A surface that mixes oily and charged groups asks two things of a partner: to cover the hydrophobic side chains, and to compensate any polar group that it cuts off from water. The site on this DUF1428 domain-containing protein posed that problem to a 63-residue minibinder, with methionines and aromatic rings lying among carboxylates.

The target sequence was: MYVQGFVIPVPEGNREAYREIAEKFWAIAKDYGARAQIECWEVDVPDGESTDFRRAVKVEDGEKVVFSWVTWDDKQSCDAGHEKMMADERMQTQFGNPDGSDMPFDGKRMIFGGFEPIVWKEA

The starting binder was: NDAGSLLNPFQLRLFYFRMFRAVNSDDDDPLSRLARSAHRRYESGEITAYQAFMELAEFLKRQ

Computed backbone of the complex, before any changes:
Amino acid sequence: MYVQGFVIPVPEGNREAYREIAEKFWAIAKDYGARAQIECWEVDVPDGESTDFRRAVKVEDGEKVVFSWVTWDDKQSCDAGHEKMMADERMQTQFGNPDGSDMPFDGKRMIFGGFEPIVWKEA
Amino acid sequence: NDAGSLLNPFQLRLFYFRMFRAVNSDDDDPLSRLARSAHRRYESGEITAYQAFMELAEFLKRQ
Repeated sequence: MYVQGFVIPVPEGNREAYREIAEKFWAIAKDYGARAQIECWEVDVPDGESTDFRRAVKVEDGEKVVFSWVTWDDKQSCDAGHEKMMADERMQTQFGNPDGSDMPFDGKRMIFGGFEPIVWKEA
Repeated sequence: NDAGSLLNPFQLRLFYFRMFRAVNSDDDDPLSRLARSAHRRYESGEITAYQAFMELAEFLKRQ
């Protein structure tokens, strides 16, 4: 199993717009091998002594943190799925704002990476 | 407002994963070479993130 992780600062007023775009992304990603997509809106994100989620992405006044991940069978399936999604016309048309005028967040502050689960439990 | 200047968060996920994978590897296939070139031009301000995304998308549509 391979996990893509993201931490994203999003203006609080853009929560619903972010959720709608996330739903459209899932509709495409599942076609190309994504196994799960979770998008979490900040509820109780504490200030840390040295660091925390909010500092990690330089949250500004009026913003909330989104913590999210997408799971794949392996890194190879993730890489192949990304190339196919990038070529899919829905990635250009369904997201609807190529100029970024209604962007729910500043993309330069998003952090991300790929992870191998070393513990995976479900109750 | 520049119609080609920004990507939404989910276009950015694809863009960043492909671009940063190419930058962090020695892969020499045509897509990896294009991705490194597009990343360099994006970082220098020569092209927007949207323009870089579309270059890769158009290349992949022709595969």

The binder laid its first helix across the target's strands and helices, while its third helix rested around the target's Met86. All structures and binding outcomes described here were computed, not measured.

The first design put lysine in place of the binder's Ser5, and our model estimated that this boosted binding. The serine, in the N-terminal loop, had made no lasting contact, whereas the longer lysine reached the target's Pro98, perhaps adding a little buried surface. This design became the incumbent, the best so far and the basis for further swaps.

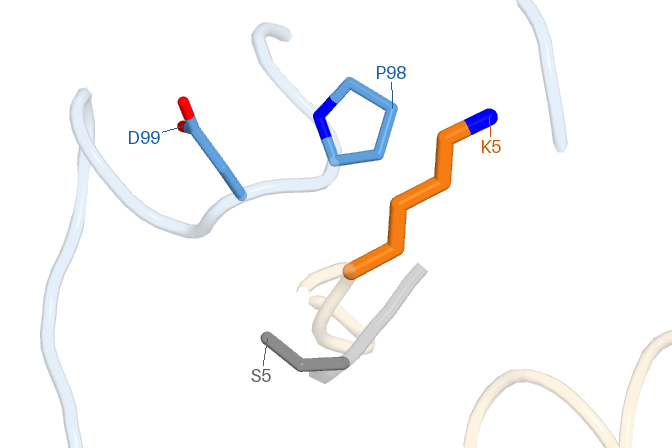
Lysine (orange) in place of the binder's Ser5 (gray), with the target's Pro98 and Asp99 (blue). These views use one predicted model apiece and draw its polar contacts as dashes; the text goes by what most predictions agree on, which may be fewer bonds.

Lysine in place of Leu14, together with tyrosine in place of Arg21, was predicted to reduce affinity greatly. These first-helix residues had engaged different surfaces: the leucine lay among the target's His82, Met85, Met86 and Met91, and the arginine paired with its Asp79. No reliable bound structure emerged. Burying a charge among methionines was a plausible cost, but the swaps were not separated.

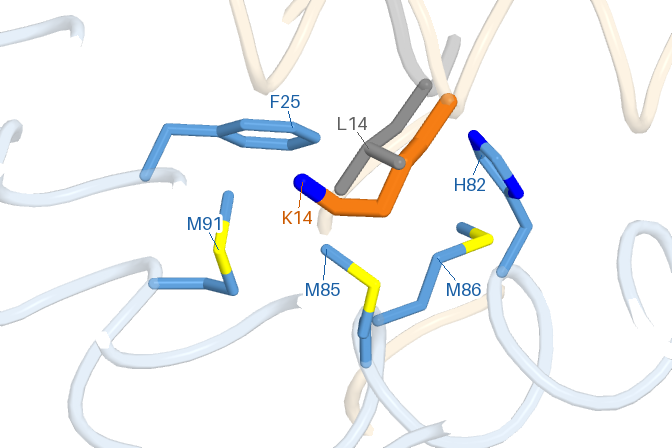
Lysine in place of Leu14, with the target's His82, Met85, Met86 and Met91.

For modelled binding, tyrosine in place of Phe17 was neutral. The ring at this first-helix position moved from the target's Gln4, Phe112 and Gly113 to its Cys78, Asp79 and His82, forming a hydrogen bond with Asp79. The exchange seemed an even one, and the incumbent stayed.

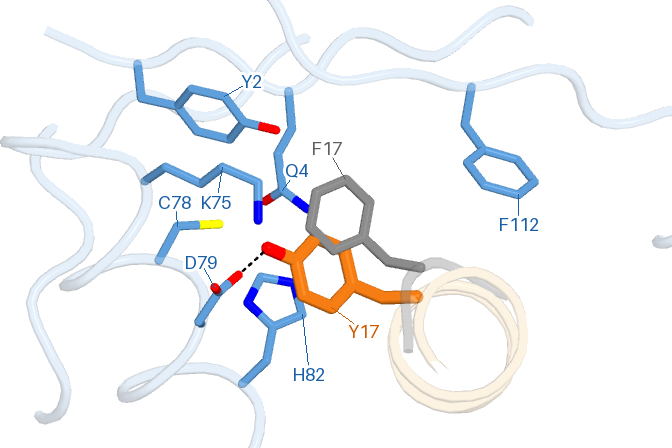
Tyrosine in place of Phe17, with the target's Gln4, Cys78, Asp79, His82 and Phe112.

With alanine in place of Leu60, in the third helix, predicted binding paralleled the incumbent's. The leucine had leaned on the target's Glu83 and Met86, while alanine touched Ala87 instead. Bulk appeared dispensable here, though the swap was not kept.

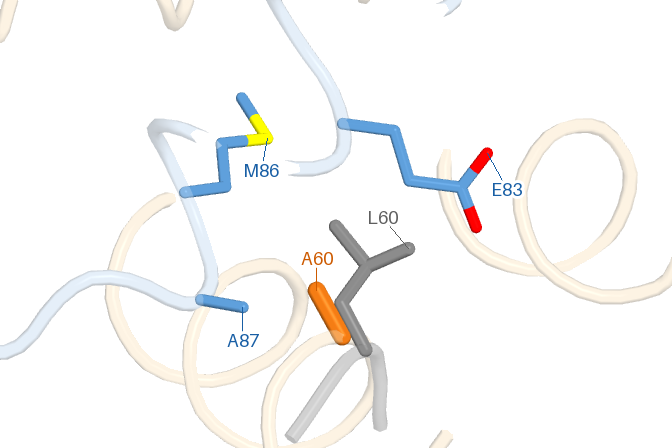
Alanine in place of Leu60, with the target's Glu83, Met86 and Ala87.

Tyrosine in place of Phe10 was estimated to leave binding essentially unchanged. The phenylalanine, early in the first helix, had nestled against the target's Tyr18, Ile21, Ala22, Phe25 and Glu39. Tyrosine kept Ile21 and Phe25 and reached Phe95 as nearby binder contacts rearranged, suggesting that the pocket could accommodate a hydroxyl. Phenylalanine was retained.

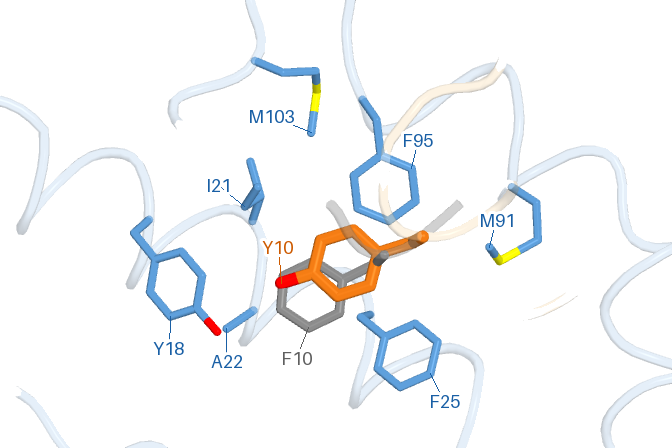
Tyrosine in place of Phe10, with the target's Tyr18, Ile21, Phe25 and Phe95.

Isoleucine in place of Pro9, at the start of the same helix, was computed to be an affinity-neutral change. Both residues touched the target's Tyr18, Met103 and Phe105, but isoleucine exchanged its Ile21 for its Ile8. One nonpolar contact apparently stood in for another, and proline remained.

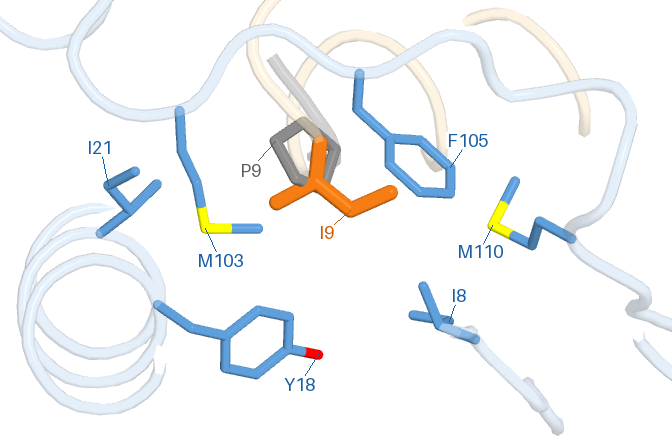
Isoleucine in place of Pro9, with the target's Ile8, Tyr18, Ile21, Met103 and Phe105.

Tryptophan in place of Pro9, combined with phenylalanine in place of Arg13, was detrimental to predicted binding. The arginine had lain against the target's Phe6 and Met110 and formed a salt bridge with Glu39. Phenylalanine could not supply that charge, and tryptophan may have crowded the proline's niche. The binder could not be placed with confidence, so both explanations remained conjecture.

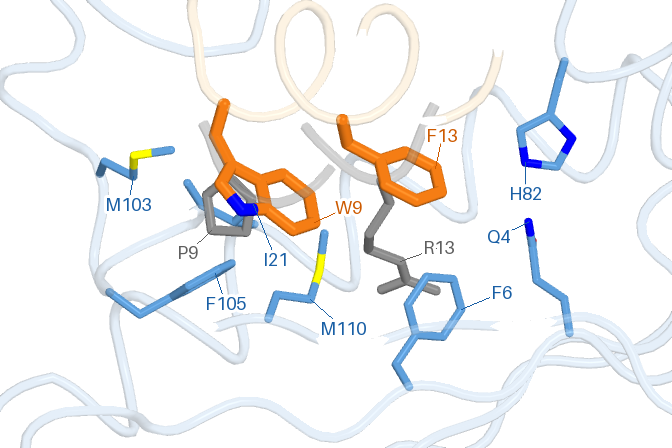
Tryptophan in place of Pro9 and phenylalanine in place of Arg13, with the target's Phe6, Ile21, Met103, Phe105 and Met110.

A design with serine in place of Leu7 and glutamine in place of Phe53 fell far below the incumbent in modelled binding. The loop leucine had no persistent target partner, while the third-helix phenylalanine had covered the target's Met86. No dependable complex was obtained. Both swaps made a hydrophobic position polar, and either might have disturbed the binder's own fold.

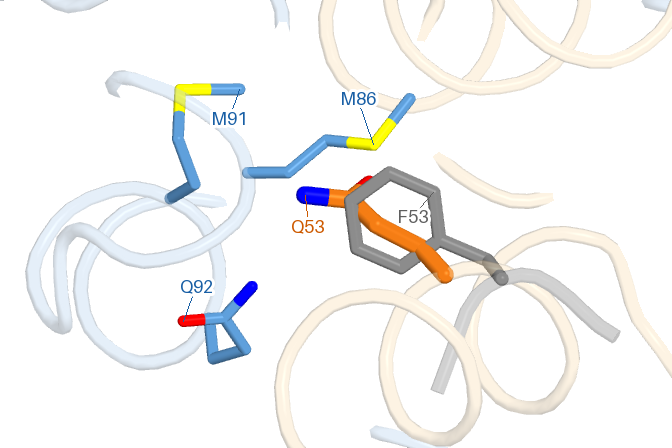
Glutamine in place of Phe53, with the target's Met86, Met91 and Gln92.

Our model estimated that alanine in place of Leu14 diminished binding. Leucine had filled the space among the target's His82, Met85, Met86 and Met91, but alanine lost Met85 and only grazed the others. A methyl group was probably too small for this pocket, and leucine stayed.

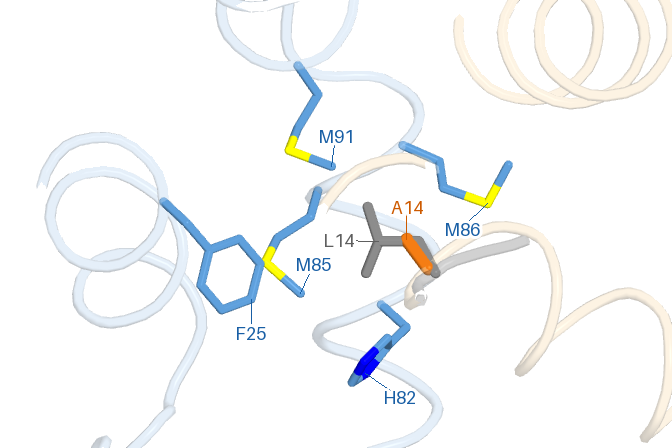
Alanine in place of Leu14, with the target's His82, Met85, Met86 and Met91.

Lysine in place of Leu6 was predicted to be an affinity-enhancing change, and it joined Lys5 in the incumbent. The loop leucine had touched the target's Asp99 and shared a backbone hydrogen bond with Pro98. Lysine made no stable contact, so the interface did not explain the gain.

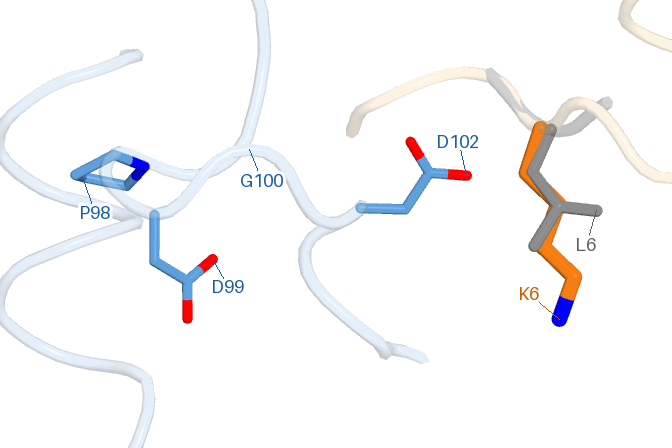
Lysine in place of Leu6, with the target's Pro98, Asp99, Gly100 and Asp102.

Isoleucine in place of Pro9, paired with serine in place of Phe17, was neutral for computed binding. Isoleucine again reached the target's Ile8 instead of Ile21. Serine gave up the ring's packing against the target's Gln4, Phe6, Phe112 and Gly113 but hydrogen-bonded to Gln4, hinting that position 17 did not need a large hydrophobic group. Neither swap was kept.

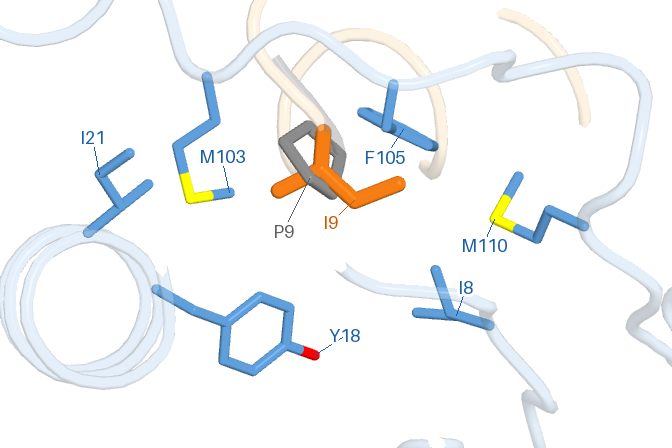
Isoleucine in place of Pro9, with the target's Ile8, Tyr18, Ile21, Met103 and Phe105.

With isoleucine in place of Phe20, late in the first helix, predicted binding underperformed the incumbent's. Both side chains met the target's Phe112, but the binder's Leu12 and Phe17 lost some contacts while others formed. A flat ring may have suited Phe112 better than a branched chain did.

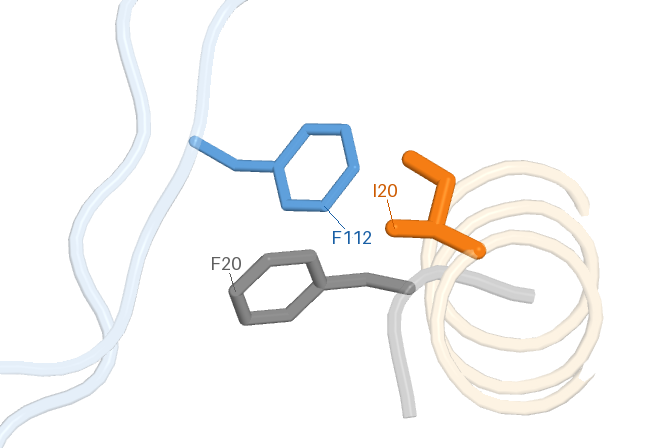
Isoleucine in place of Phe20, with the target's Phe112.

Isoleucine in place of Pro9, now tried alone on the incumbent carrying Lys6, was estimated to diminish binding. It touched the target's Ile8 and Met110 but lost Ile21 and Met103, and the binder's Tyr16 lost its hydrogen bond to the target's Gly107 backbone. That bond had also vanished in the neutral design with Ser17, so the cost of this swap seemed to depend on its context.

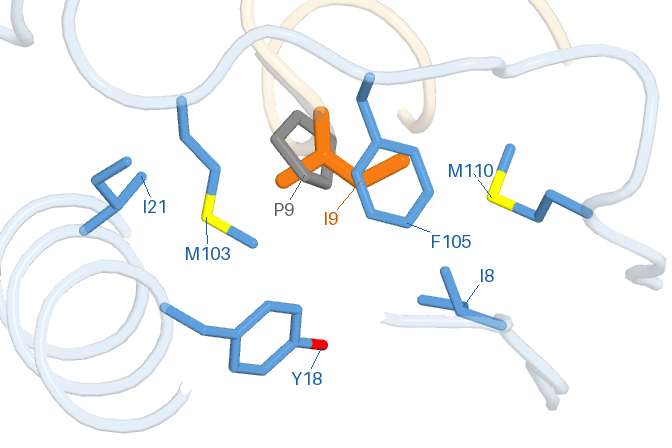
Isoleucine in place of Pro9, with the target's Ile8, Ile21, Met103 and Met110.

In the modelled complex, asparagine in place of Arg21 was an affinity-neutral change. Arginine had rested on the target's Asp79 and formed a salt bridge with Glu83, whereas asparagine hydrogen-bonded to Lys75 and Asp79. Those bonds apparently made up for the ion pair, and the incumbent stood.

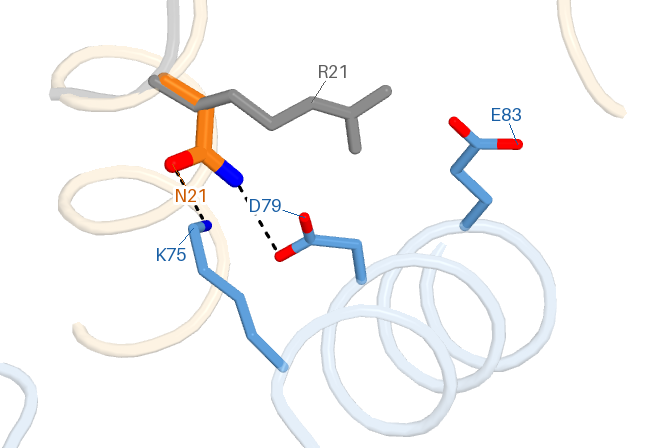
Asparagine in place of Arg21, with the target's Lys75, Asp79 and Glu83.

Aspartate in place of Leu60 was severely detrimental to predicted binding. Like alanine, it left the target's Glu83 and Met86 for Ala87, so lost packing alone was an unlikely cause. More probably, a carboxylate was unwelcome beside Glu83 and the nonpolar Met86. The binder's Arg21 also lost its salt bridge to Glu83.

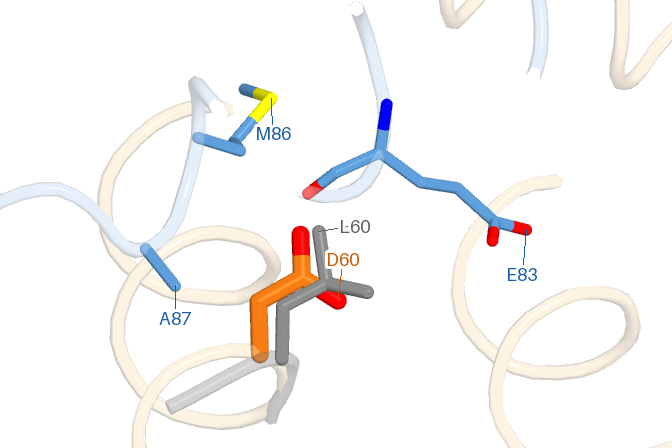
Aspartate in place of Leu60, with the target's Glu83, Met86 and Ala87.

The design with leucine in place of Phe15 outperformed the incumbent in computed binding and replaced it. Neither side chain at this first-helix position made sustained contact with the target. The binder's Arg18 gained a salt bridge to the target's Glu83, but any link to the swap was presumably indirect.

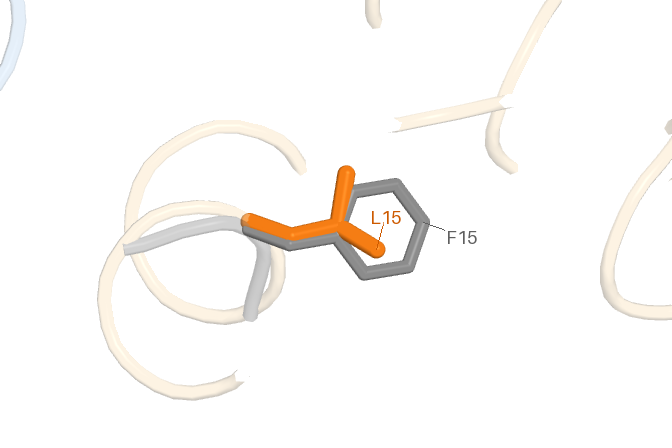
Leucine in place of Phe15, with no target residue near enough to be drawn.

Our model estimated that histidine in place of Phe17, with isoleucine in place of Arg18, boosted binding, and both were kept. Histidine gave up the target's Phe6, Phe112, Gly113 and Gly114, stayed against His82, and hydrogen-bonded to both Gln4 and Asp79, which serine and tyrosine had bonded singly. Isoleucine traded a salt bridge with the target's Glu83 for packing against Glu83 and Met86. Either swap, or both, could have supplied the gain.

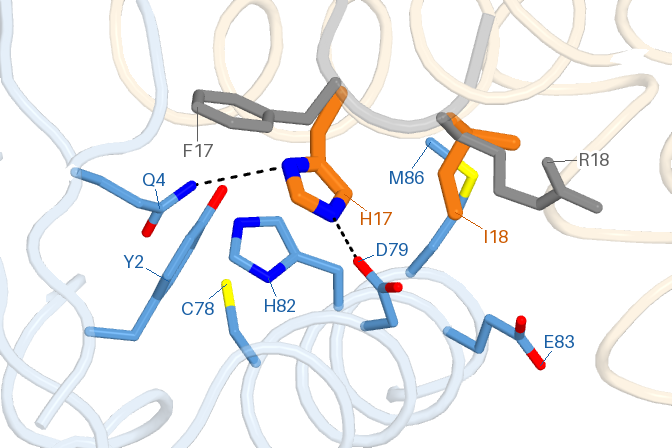
Histidine in place of Phe17 and isoleucine in place of Arg18, with the target's Gln4, Asp79, His82, Glu83 and Met86.

This last design, carrying Lys5, Lys6, Leu15, His17 and Ile18, was the best of the series. Its interface was modelled with confidence, and its predicted binding far exceeded that of the start.

Its sequence was: NDAGKKLNPFQLRLLYHIMFRAVNSDDDDPLSRLARSAHRRYESGEITAYQAFMELAEFLKRQ

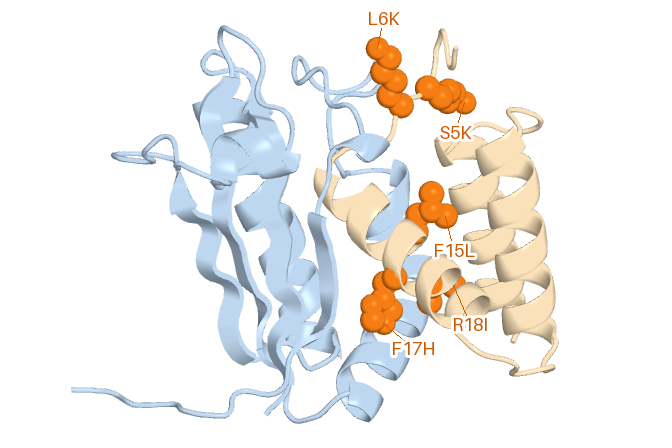
The final complex, with the target in pale blue, the binder in pale orange and the side chains that differ from the start as orange spheres.

The predictions favored a binder whose first helix carried most of the interface. Its nonpolar contacts came from proline at 9, an aromatic ring at 10, leucine at 14 among the target's methionines, and phenylalanine at 20 against the target's Phe112. On the polar side, Arg13 paired with the target's Glu39, and either arginine or asparagine served at 21. Position 17 was permissive, with a hydrogen-bonding histidine faring best in company with isoleucine at 18. From the third helix, Phe53 and Leu60 covered the target's Met86, although alanine sufficed at 60. Lysines at 5 and 6 and leucine at 15 were favored despite little direct contact.

The predictions disfavored alanine at 14, isoleucine at 20 and especially aspartate at 60, while isoleucine at 9 was at best neutral. On the weaker evidence of paired swaps, they also cautioned against lysine at 14 with tyrosine at 21, large aromatic rings at both 9 and 13, and polar residues at both 7 and 53.